Researcher: The target is a helix-turn-helix protein from Alphaproteobacteria: MKTTTGSDDDFETMTPERFRLWRKALGLKQKDAADRLGLKKRMIQYYEKGDRDGRPVEIPKSVRLACFAISSGIDDFNGTGTVVAGAPGQPAPADREPETAGHD

The starting antibody Fv is: VH: QVQLVQSGAEVKKPGASVKVSCKASGYTSTAAISHWVRQAPGQGLEWMGRIFTFINFMKYAPRLQDRVTMTRDTSTSTVYMELSSLRSEDTAVYYCARLDVSDKDDDDFPLYWGQGTTVTVSS VL: DVVMTQSPLSLPVTLGQPASISCKSSQSLLHSGGYNRLNWFQQRPGQSPRRLIYKASNRASGVPDRFSGSGSGTDFTLKISRVEAEDVGVYYCMQDYLTSSTFGQGTRLEIK

Backbone model:
Amino acid sequence: MKTTTGSDDDFETMTPERFRLWRKALGLKQKDAADRLGLKKRMIQYYEKGDRDGRPVEIPKSVRLACFAISSGIDDFNGTGTVVAGAPGQPAPADREPETAGHD
Amino acid sequence: QVQLVQSGAEVKKPGASVKVSCKASGYTSTAAISHWVRQAPGQGLEWMGRIFTFINFMKYAPRLQDRVTMTRDTSTSTVYMELSSLRSEDTAVYYCARLDVSDKDDDDFPLYWGQGTTVTVSS
Amino acid sequence: DVVMTQSPLSLPVTLGQPASISCKSSQSLLHSGGYNRLNWFQQRPGQSPRRLIYKASNRASGVPDRFSGSGSGTDFTLKISRVEAEDVGVYYCMQDYLTSSTFGQGTRLEIK
């Protein structure tokens, strides 16, 4: 009996429900999530509803990647280093780990 | 009525590894944040790390990050904590705790605790 | 690491009297959204911990209203307005800000 298919990679894009759960898991109100993502609160509301004036709204890839970065504790990226969200005055060191050694 | 059931007690030698499981019952596939916390005999609580199960993202206590690995199996609603290179100081009761994040409008998410798993590292 | 310091470490209390436990963090726990990522836990003898307070001042579901939390930034307090026999145990504060969490050392509450 085969318990997995060869493509269990059926990617479900981030749904309105998953976006709302992501925000709540981080303890963020909609205004907080907007501020962290650099968006207007109204955009958060559209993403969580999945609709804008009767038209479907998809969460852009850039926003989905930003959500993951925020989940990782990263508040910003300036192209060379990161800012760690939270405790005052604690910039994220760019981790002295070598760049992702297995990233090819 | 949610229960977290952890795997049974373990006795290990220094240098070995231990893998503790924590199975949630009474759930469908919901978003959760699972924590692992340990308590050495007569001591206080020590946070070991957490796993965001629905995005498979882990954060570990800095003092343990080189030795601890947390994984999940969403099909069985089970999370695992593996601690390697065991020392006598790792003798403790290991607890899992699960925060159930829901789509409800309030932020009072329930936090459940497992019964604890005693790990003894004898030299 | 954020260091969490509790006082007192041992707290004998007469039944029916108030109790107060202090928790100080080495760094501010105030989130940019205006709330503090500070939790209070109770561990009764022989039991797993349970959460009493989240976000510094919100009682978790099922926690009696004699428990209250207060404070902001680096200074936090758990109060029990009238101690009952079932309140015996060890109380921990815990910060869950950012990438890691830490517990205080615990405060053992006993009925004298």

What is the site like?

Modeller: Numbering runs sequentially along each chain, without an antibody scheme. One target stretch mixes nonpolar Leu21, Ala25 and Leu26 with charged Glu17, Arg20, Lys24, Lys29, Asp32 and Asp35. Another offers Phe68, Ser71 and Ser72. All structures and outcomes here come from computational prediction, and real binding may differ.

Researcher: The first trial pairs heavy-chain D103F with light-chain Y35E. What do the old residues touch?

Modeller: That is unknown, since the starting antibody cannot be placed reliably. The pair comes out behind in the prediction. It has no dependable placement either, so contacts cannot explain the result, and the start remains the current lead.

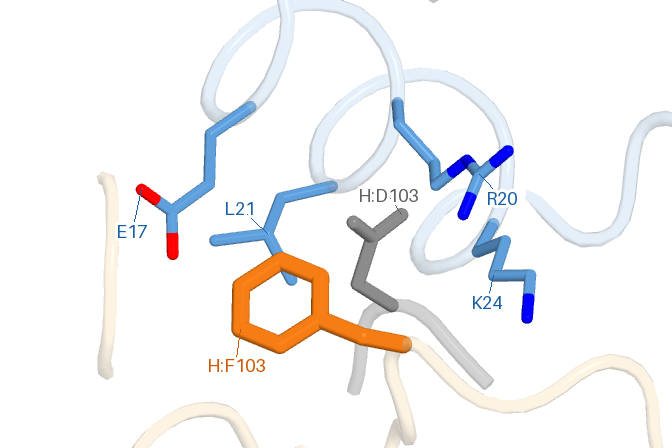
Heavy-chain D103F, with the old side chain gray, the new one orange, and target Glu17, Arg20, Leu21 and Lys24 blue. Each close-up shows one of several predicted models, with close polar atoms joined by dashes; a bond that most other predictions lack is treated as absent in the text.

Researcher: What about heavy-chain F52I with light-chain Y35D, again without known starting contacts?

Modeller: Predicted affinity is higher, and this becomes the current lead. Light-chain Asp35 in CDR-L1 forms a salt bridge with target Lys29, while heavy-chain Ile52 in CDR-H2 grazes target Ala25 and Leu26. Charge pairing and better fit may both help, but neither swap is isolated.

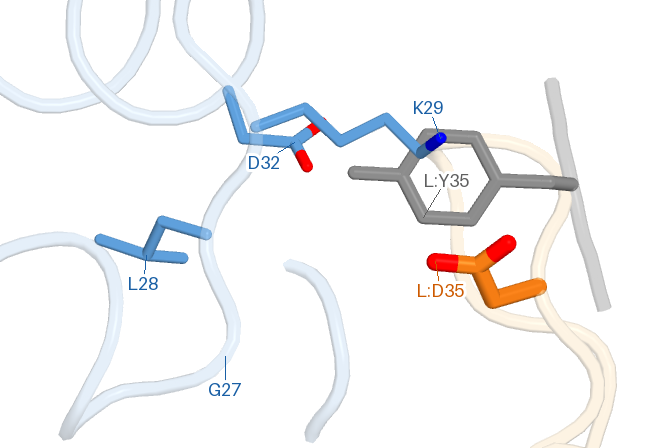
Light-chain Y35D with target Gly27, Leu28, Lys29 and Asp32.

Researcher: With both carried forward, how does heavy-chain F57L fare?

Modeller: Phe57, in CDR-H2, rests against target Ser71 and Ser72. Predicted affinity is about the same, so the swap is not kept. Leucine retains the Ser71 contact, the antibody shifts, and heavy-chain Val101 leaves target Ala25. The aromatic ring seems dispensable.

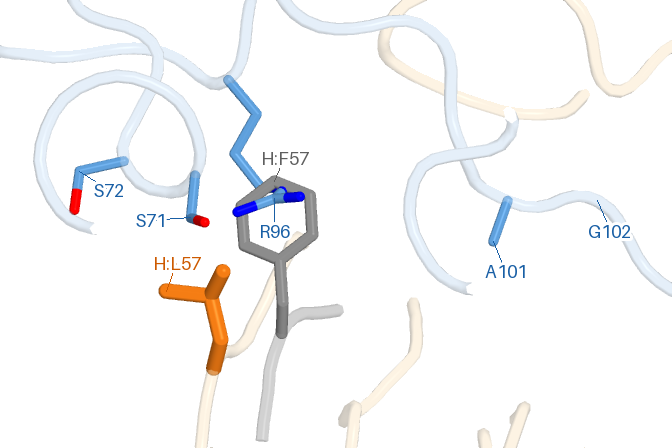
Heavy-chain F57L with target residues including Ser71 and Ser72.

Researcher: And heavy-chain V101E, in CDR-H3?

Modeller: Valine sits against target Lys24 and Ala25. The swap is computed to be strongly unfavorable, leaving no reliable binding arrangement. Despite the nearby lysine, this spot probably suits a compact nonpolar group better than a carboxylate, which is costly to strip of water.

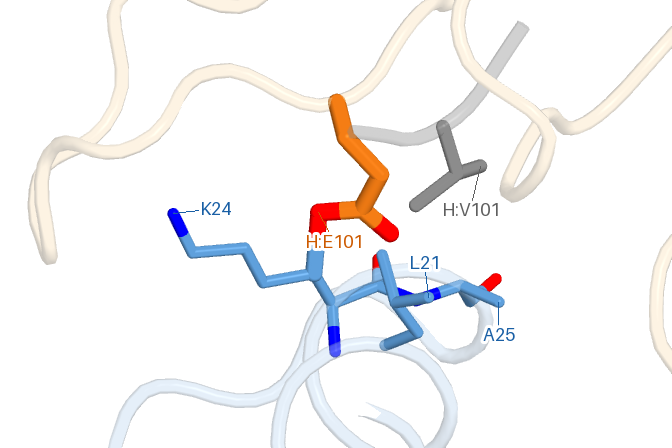
Heavy-chain V101E with target Leu21, Lys24 and Ala25.

Researcher: What does light-chain Y97S do?

Modeller: Tyr97, in CDR-L3, has no consistent partner on the target. The variant comes out level in the prediction and is set aside. In a shifted complex, serine meets target Pro88 and light-chain Arg37 hydrogen-bonds to the backbone of target Leu26, apparently without net benefit.

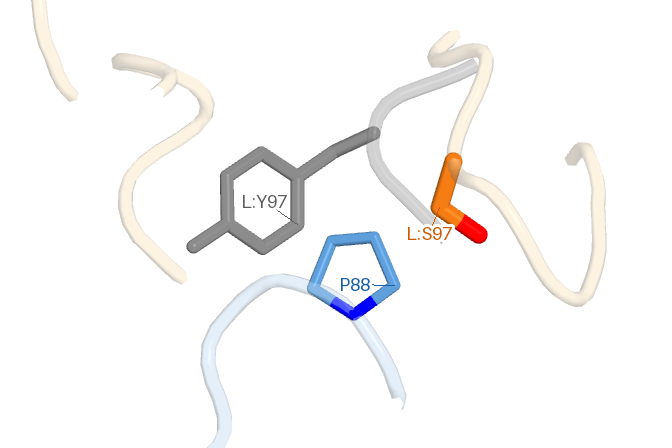
Light-chain Y97S with target Pro88, the old binder overlaid on the new pose.

Researcher: How about light-chain G33Y, in CDR-L1?

Modeller: Glycine just brushes target Lys29 and Asp32. Predicted affinity hardly moves, so glycine stays. Tyrosine lies against target Lys31 and Asp32, with a backbone hydrogen bond to target Lys29 and another hydrogen bond to target Asp35. However, the antibody shifts and light-chain Ser32 loses its hydrogen bond to target Asp32, which may cancel the gains.

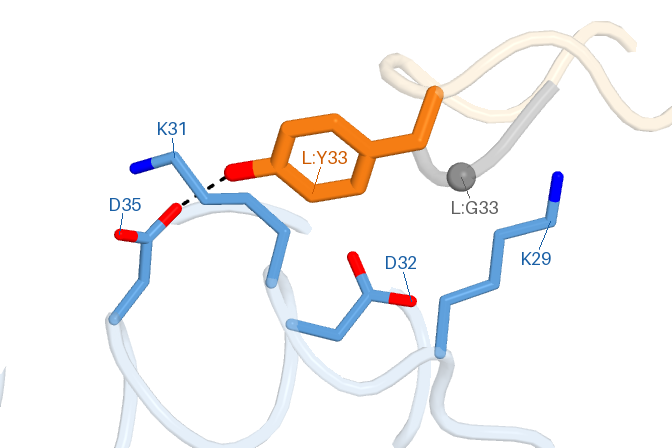
Light-chain G33Y with target Lys29, Lys31, Asp32 and Asp35.

Researcher: The next trial combines heavy-chain I52Y and D103W. What happens?

Modeller: Ile52 lightly touches target Ala25 and Leu26. Asp103, in CDR-H3, packs against target Arg20 and forms a salt bridge with it, though close to the like charge of target Glu17. The pair falls far behind in the prediction and cannot be placed with confidence. Crowding or the missing salt bridge could be responsible.

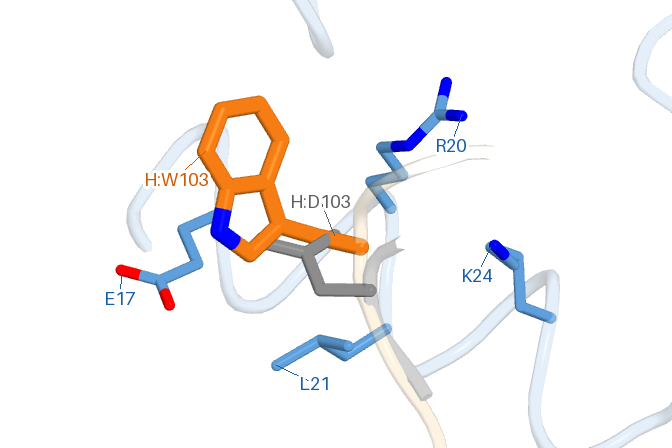
Heavy-chain D103W with target Glu17, Arg20, Leu21 and Lys24.

Researcher: And heavy-chain V101W with D103L?

Modeller: These replace the valine against target Lys24 and Ala25 and the aspartate paired with target Arg20. Predicted affinity is much lower, and no trustworthy complex emerges. Tryptophan may be too large and leucine cannot pair with arginine, but their effects cannot be separated.

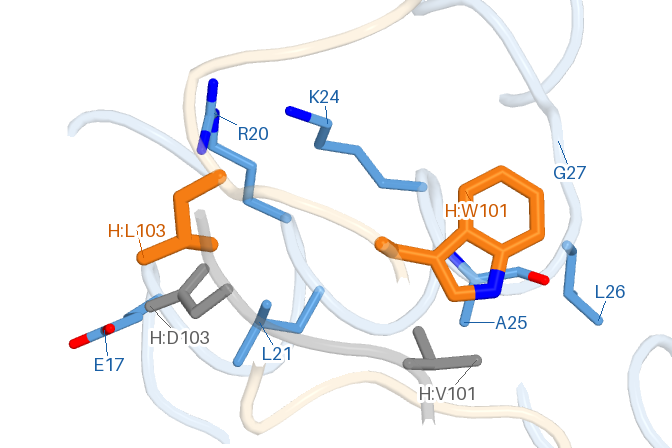
Heavy-chain V101W and D103L with target residues including Arg20, Lys24 and Ala25.

Researcher: What about heavy-chain V101Y alone?

Modeller: Valine's contact with target Lys24 and Ala25 is again at stake. This swap is computed to be very unfavorable, with no dependable placement. Taken with glutamate and tryptophan, it suggests there is little room for side chains much longer than valine.

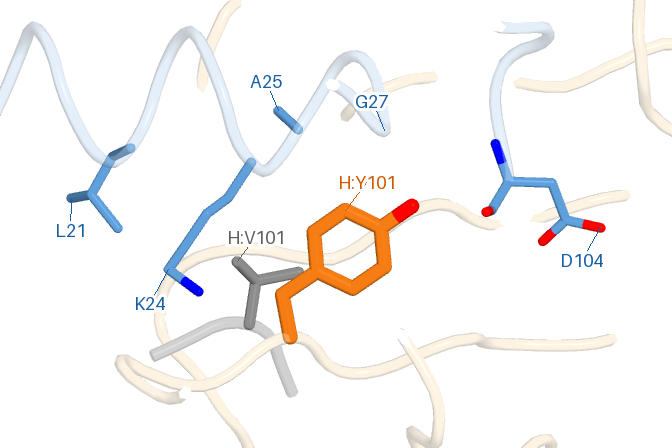
Heavy-chain V101Y with target residues including Leu21, Lys24 and Ala25.

Researcher: Heavy-chain I52V removes a single carbon. Does that register?

Modeller: Isoleucine only skims target Ala25 and Leu26. With valine, predicted affinity is lower and the placement becomes uncertain. Such light contact hardly explains this, though isoleucine may fill space that helps shape CDR-H2.

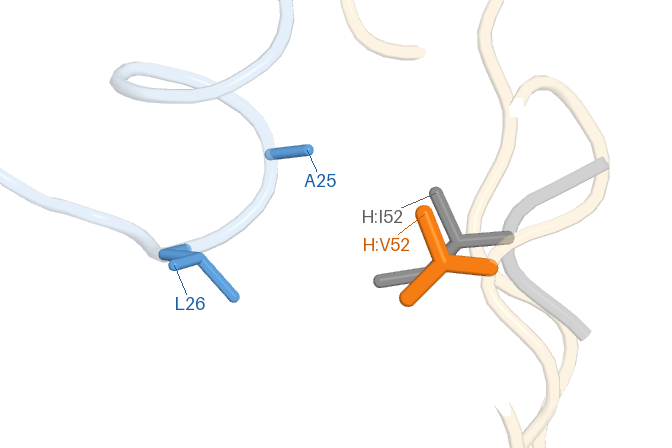
Heavy-chain I52V with target Ala25 and Leu26.

Researcher: What does heavy-chain N56K do in that loop?

Modeller: Asn56 makes no lasting contact with the target. The swap is computed to be neutral and is not kept. The antibody moves, but lysine finds no regular partner either.

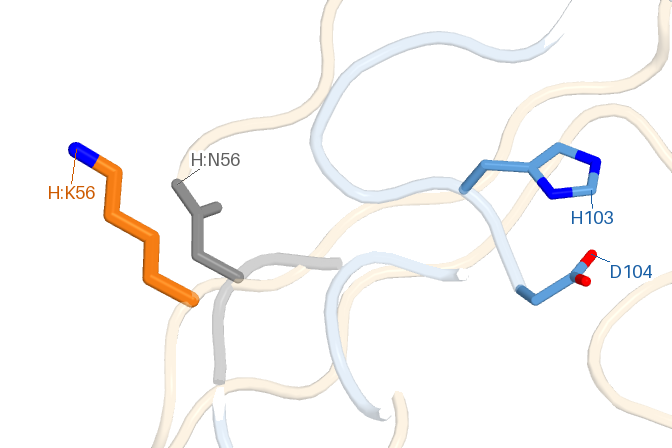
Heavy-chain N56K with target His103 and Asp104.

Researcher: And nearby heavy-chain M58Y?

Modeller: The backbone of Met58 hydrogen-bonds to that of target Gly102. The prediction is roughly a tie, so methionine stays. In a shifted complex, tyrosine grazes target Gln90, Pro91 and Ala92. All these partners lie in the target's probably flexible tail, where contacts may be worth little.

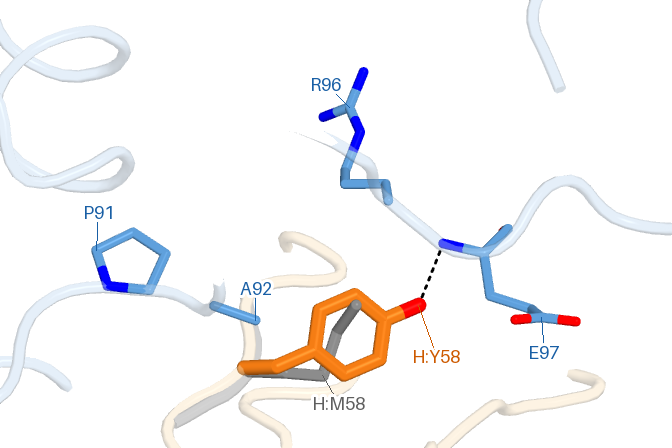
Heavy-chain M58Y with target residues including Pro91 and Ala92, the old binder overlaid on the new pose.

Researcher: How does heavy-chain N56H compare with the current lead?

Modeller: It replaces the same unengaged asparagine, and predicted affinity is essentially unchanged. The complex shifts without histidine gaining a steady contact, so this position seems to contribute little. Asparagine stays.

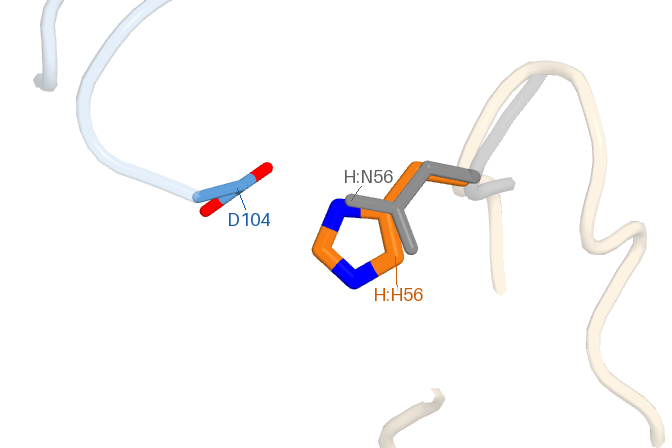
Heavy-chain N56H with target Asp104, the old binder overlaid on the new pose.

Researcher: What about heavy-chain A31G together with I52V?

Modeller: Ala31, in CDR-H1, rests on target Leu21, and Ile52 brushes target Ala25 and Leu26. The pair comes out behind in the prediction, without a reliable placement. I52V alone does likewise, so the glycine's effect is unclear.

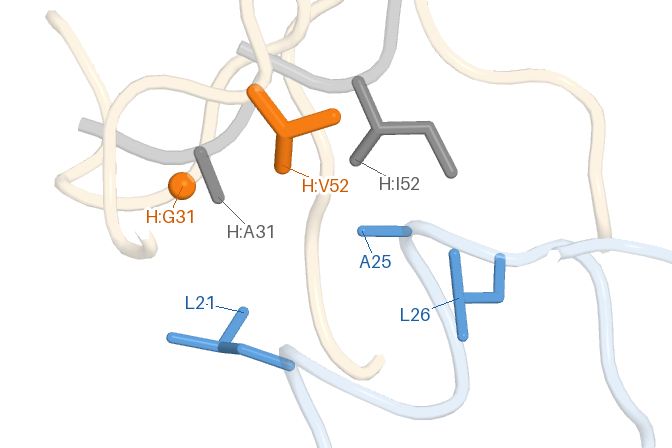
Heavy-chain A31G and I52V with target Leu21, Ala25 and Leu26.

Researcher: And heavy-chain K59L?

Modeller: Lys59, in CDR-H2, has no stable target contact. The swap is computed to be favorable and joins the current lead. Leucine itself only grazes target Ser72, but the antibody resettles, bringing light-chain Tyr97 onto target Gly86 and light-chain Leu98 onto target Ile70 and Ala85. The benefit may therefore be indirect, through CDR-L3 packing.

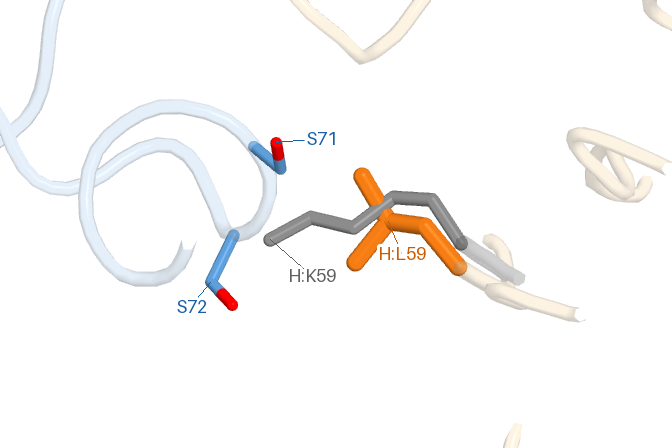
Heavy-chain K59L with target Ser71 and Ser72, the old binder overlaid on the new pose.

Researcher: On that background, what does heavy-chain F57A do?

Modeller: Phe57 now lies against target Phe68, Ser71 and Ser72. With alanine, predicted affinity is much higher, making this the current lead. Alanine still meets Phe68 and Ser71. As the complex shifts, heavy-chain Val101 leaves target Lys24, light-chain Tyr97 leaves target Gly86, and light-chain Leu98 leaves target Ile70. These contacts do not explain so large a gain. A methyl group may let the loop seat more comfortably than phenylalanine or leucine does, although the leucine trial lacks K59L.

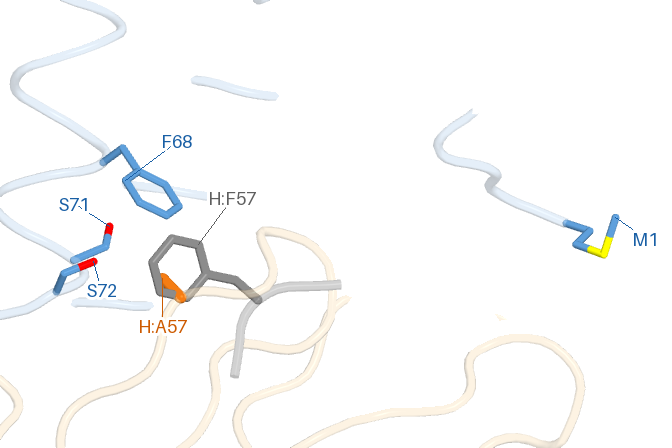
Heavy-chain F57A with target residues including Phe68, Ser71 and Ser72.

Researcher: Which design is best overall?

Modeller: The one carrying heavy-chain F52I, F57A and K59L with light-chain Y35D. It comes out far ahead of the start in the prediction, with a confidently modelled interface.

Its sequence is: VH: QVQLVQSGAEVKKPGASVKVSCKASGYTSTAAISHWVRQAPGQGLEWMGRIITFINAMLYAPRLQDRVTMTRDTSTSTVYMELSSLRSEDTAVYYCARLDVSDKDDDDFPLYWGQGTTVTVSS VL: DVVMTQSPLSLPVTLGQPASISCKSSQSLLHSGGDNRLNWFQQRPGQSPRRLIYKASNRASGVPDRFSGSGSGTDFTLKISRVEAEDVGVYYCMQDYLTSSTFGQGTRLEIK

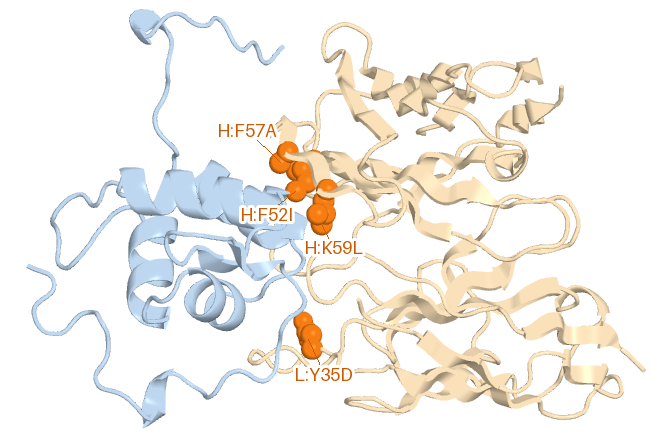
The whole final complex, with the target pale blue, the binder pale orange, and side chains that differ from the start as orange spheres.

Researcher: So what does this target want from a binder?

Modeller: The predictions favor nonpolar packing flanked by matched charges. Heavy-chain Ala31, Ile33, Phe54 and Val101 cover the patch formed by target Leu21 and Ala25. Heavy-chain Ile55 and Ala57 meet target Phe68, and heavy-chain Arg50 hydrogen-bonds to the backbone of target Ser71.

Around these, heavy-chain Asp103, heavy-chain Asp107 and light-chain Asp35 pair with target Arg20, Lys24 and Lys29 respectively, though no trial isolates those bridges. Light-chain His31 and Ser32 add hydrogen bonds to target Asp32.

In the heavy chain, the predictions prefer valine at 101, isoleucine at 52, alanine at 57 and leucine at 59. They argue against acidic or aromatic residues at 101 and against shortening Ile52, and every combination that replaces Asp103 with a hydrophobic residue falls behind. The swaps at heavy-chain 56 and 58 and light-chain 33 and 97 make little predicted difference, so side chains that fit the central patches appear to matter more than extra contacts.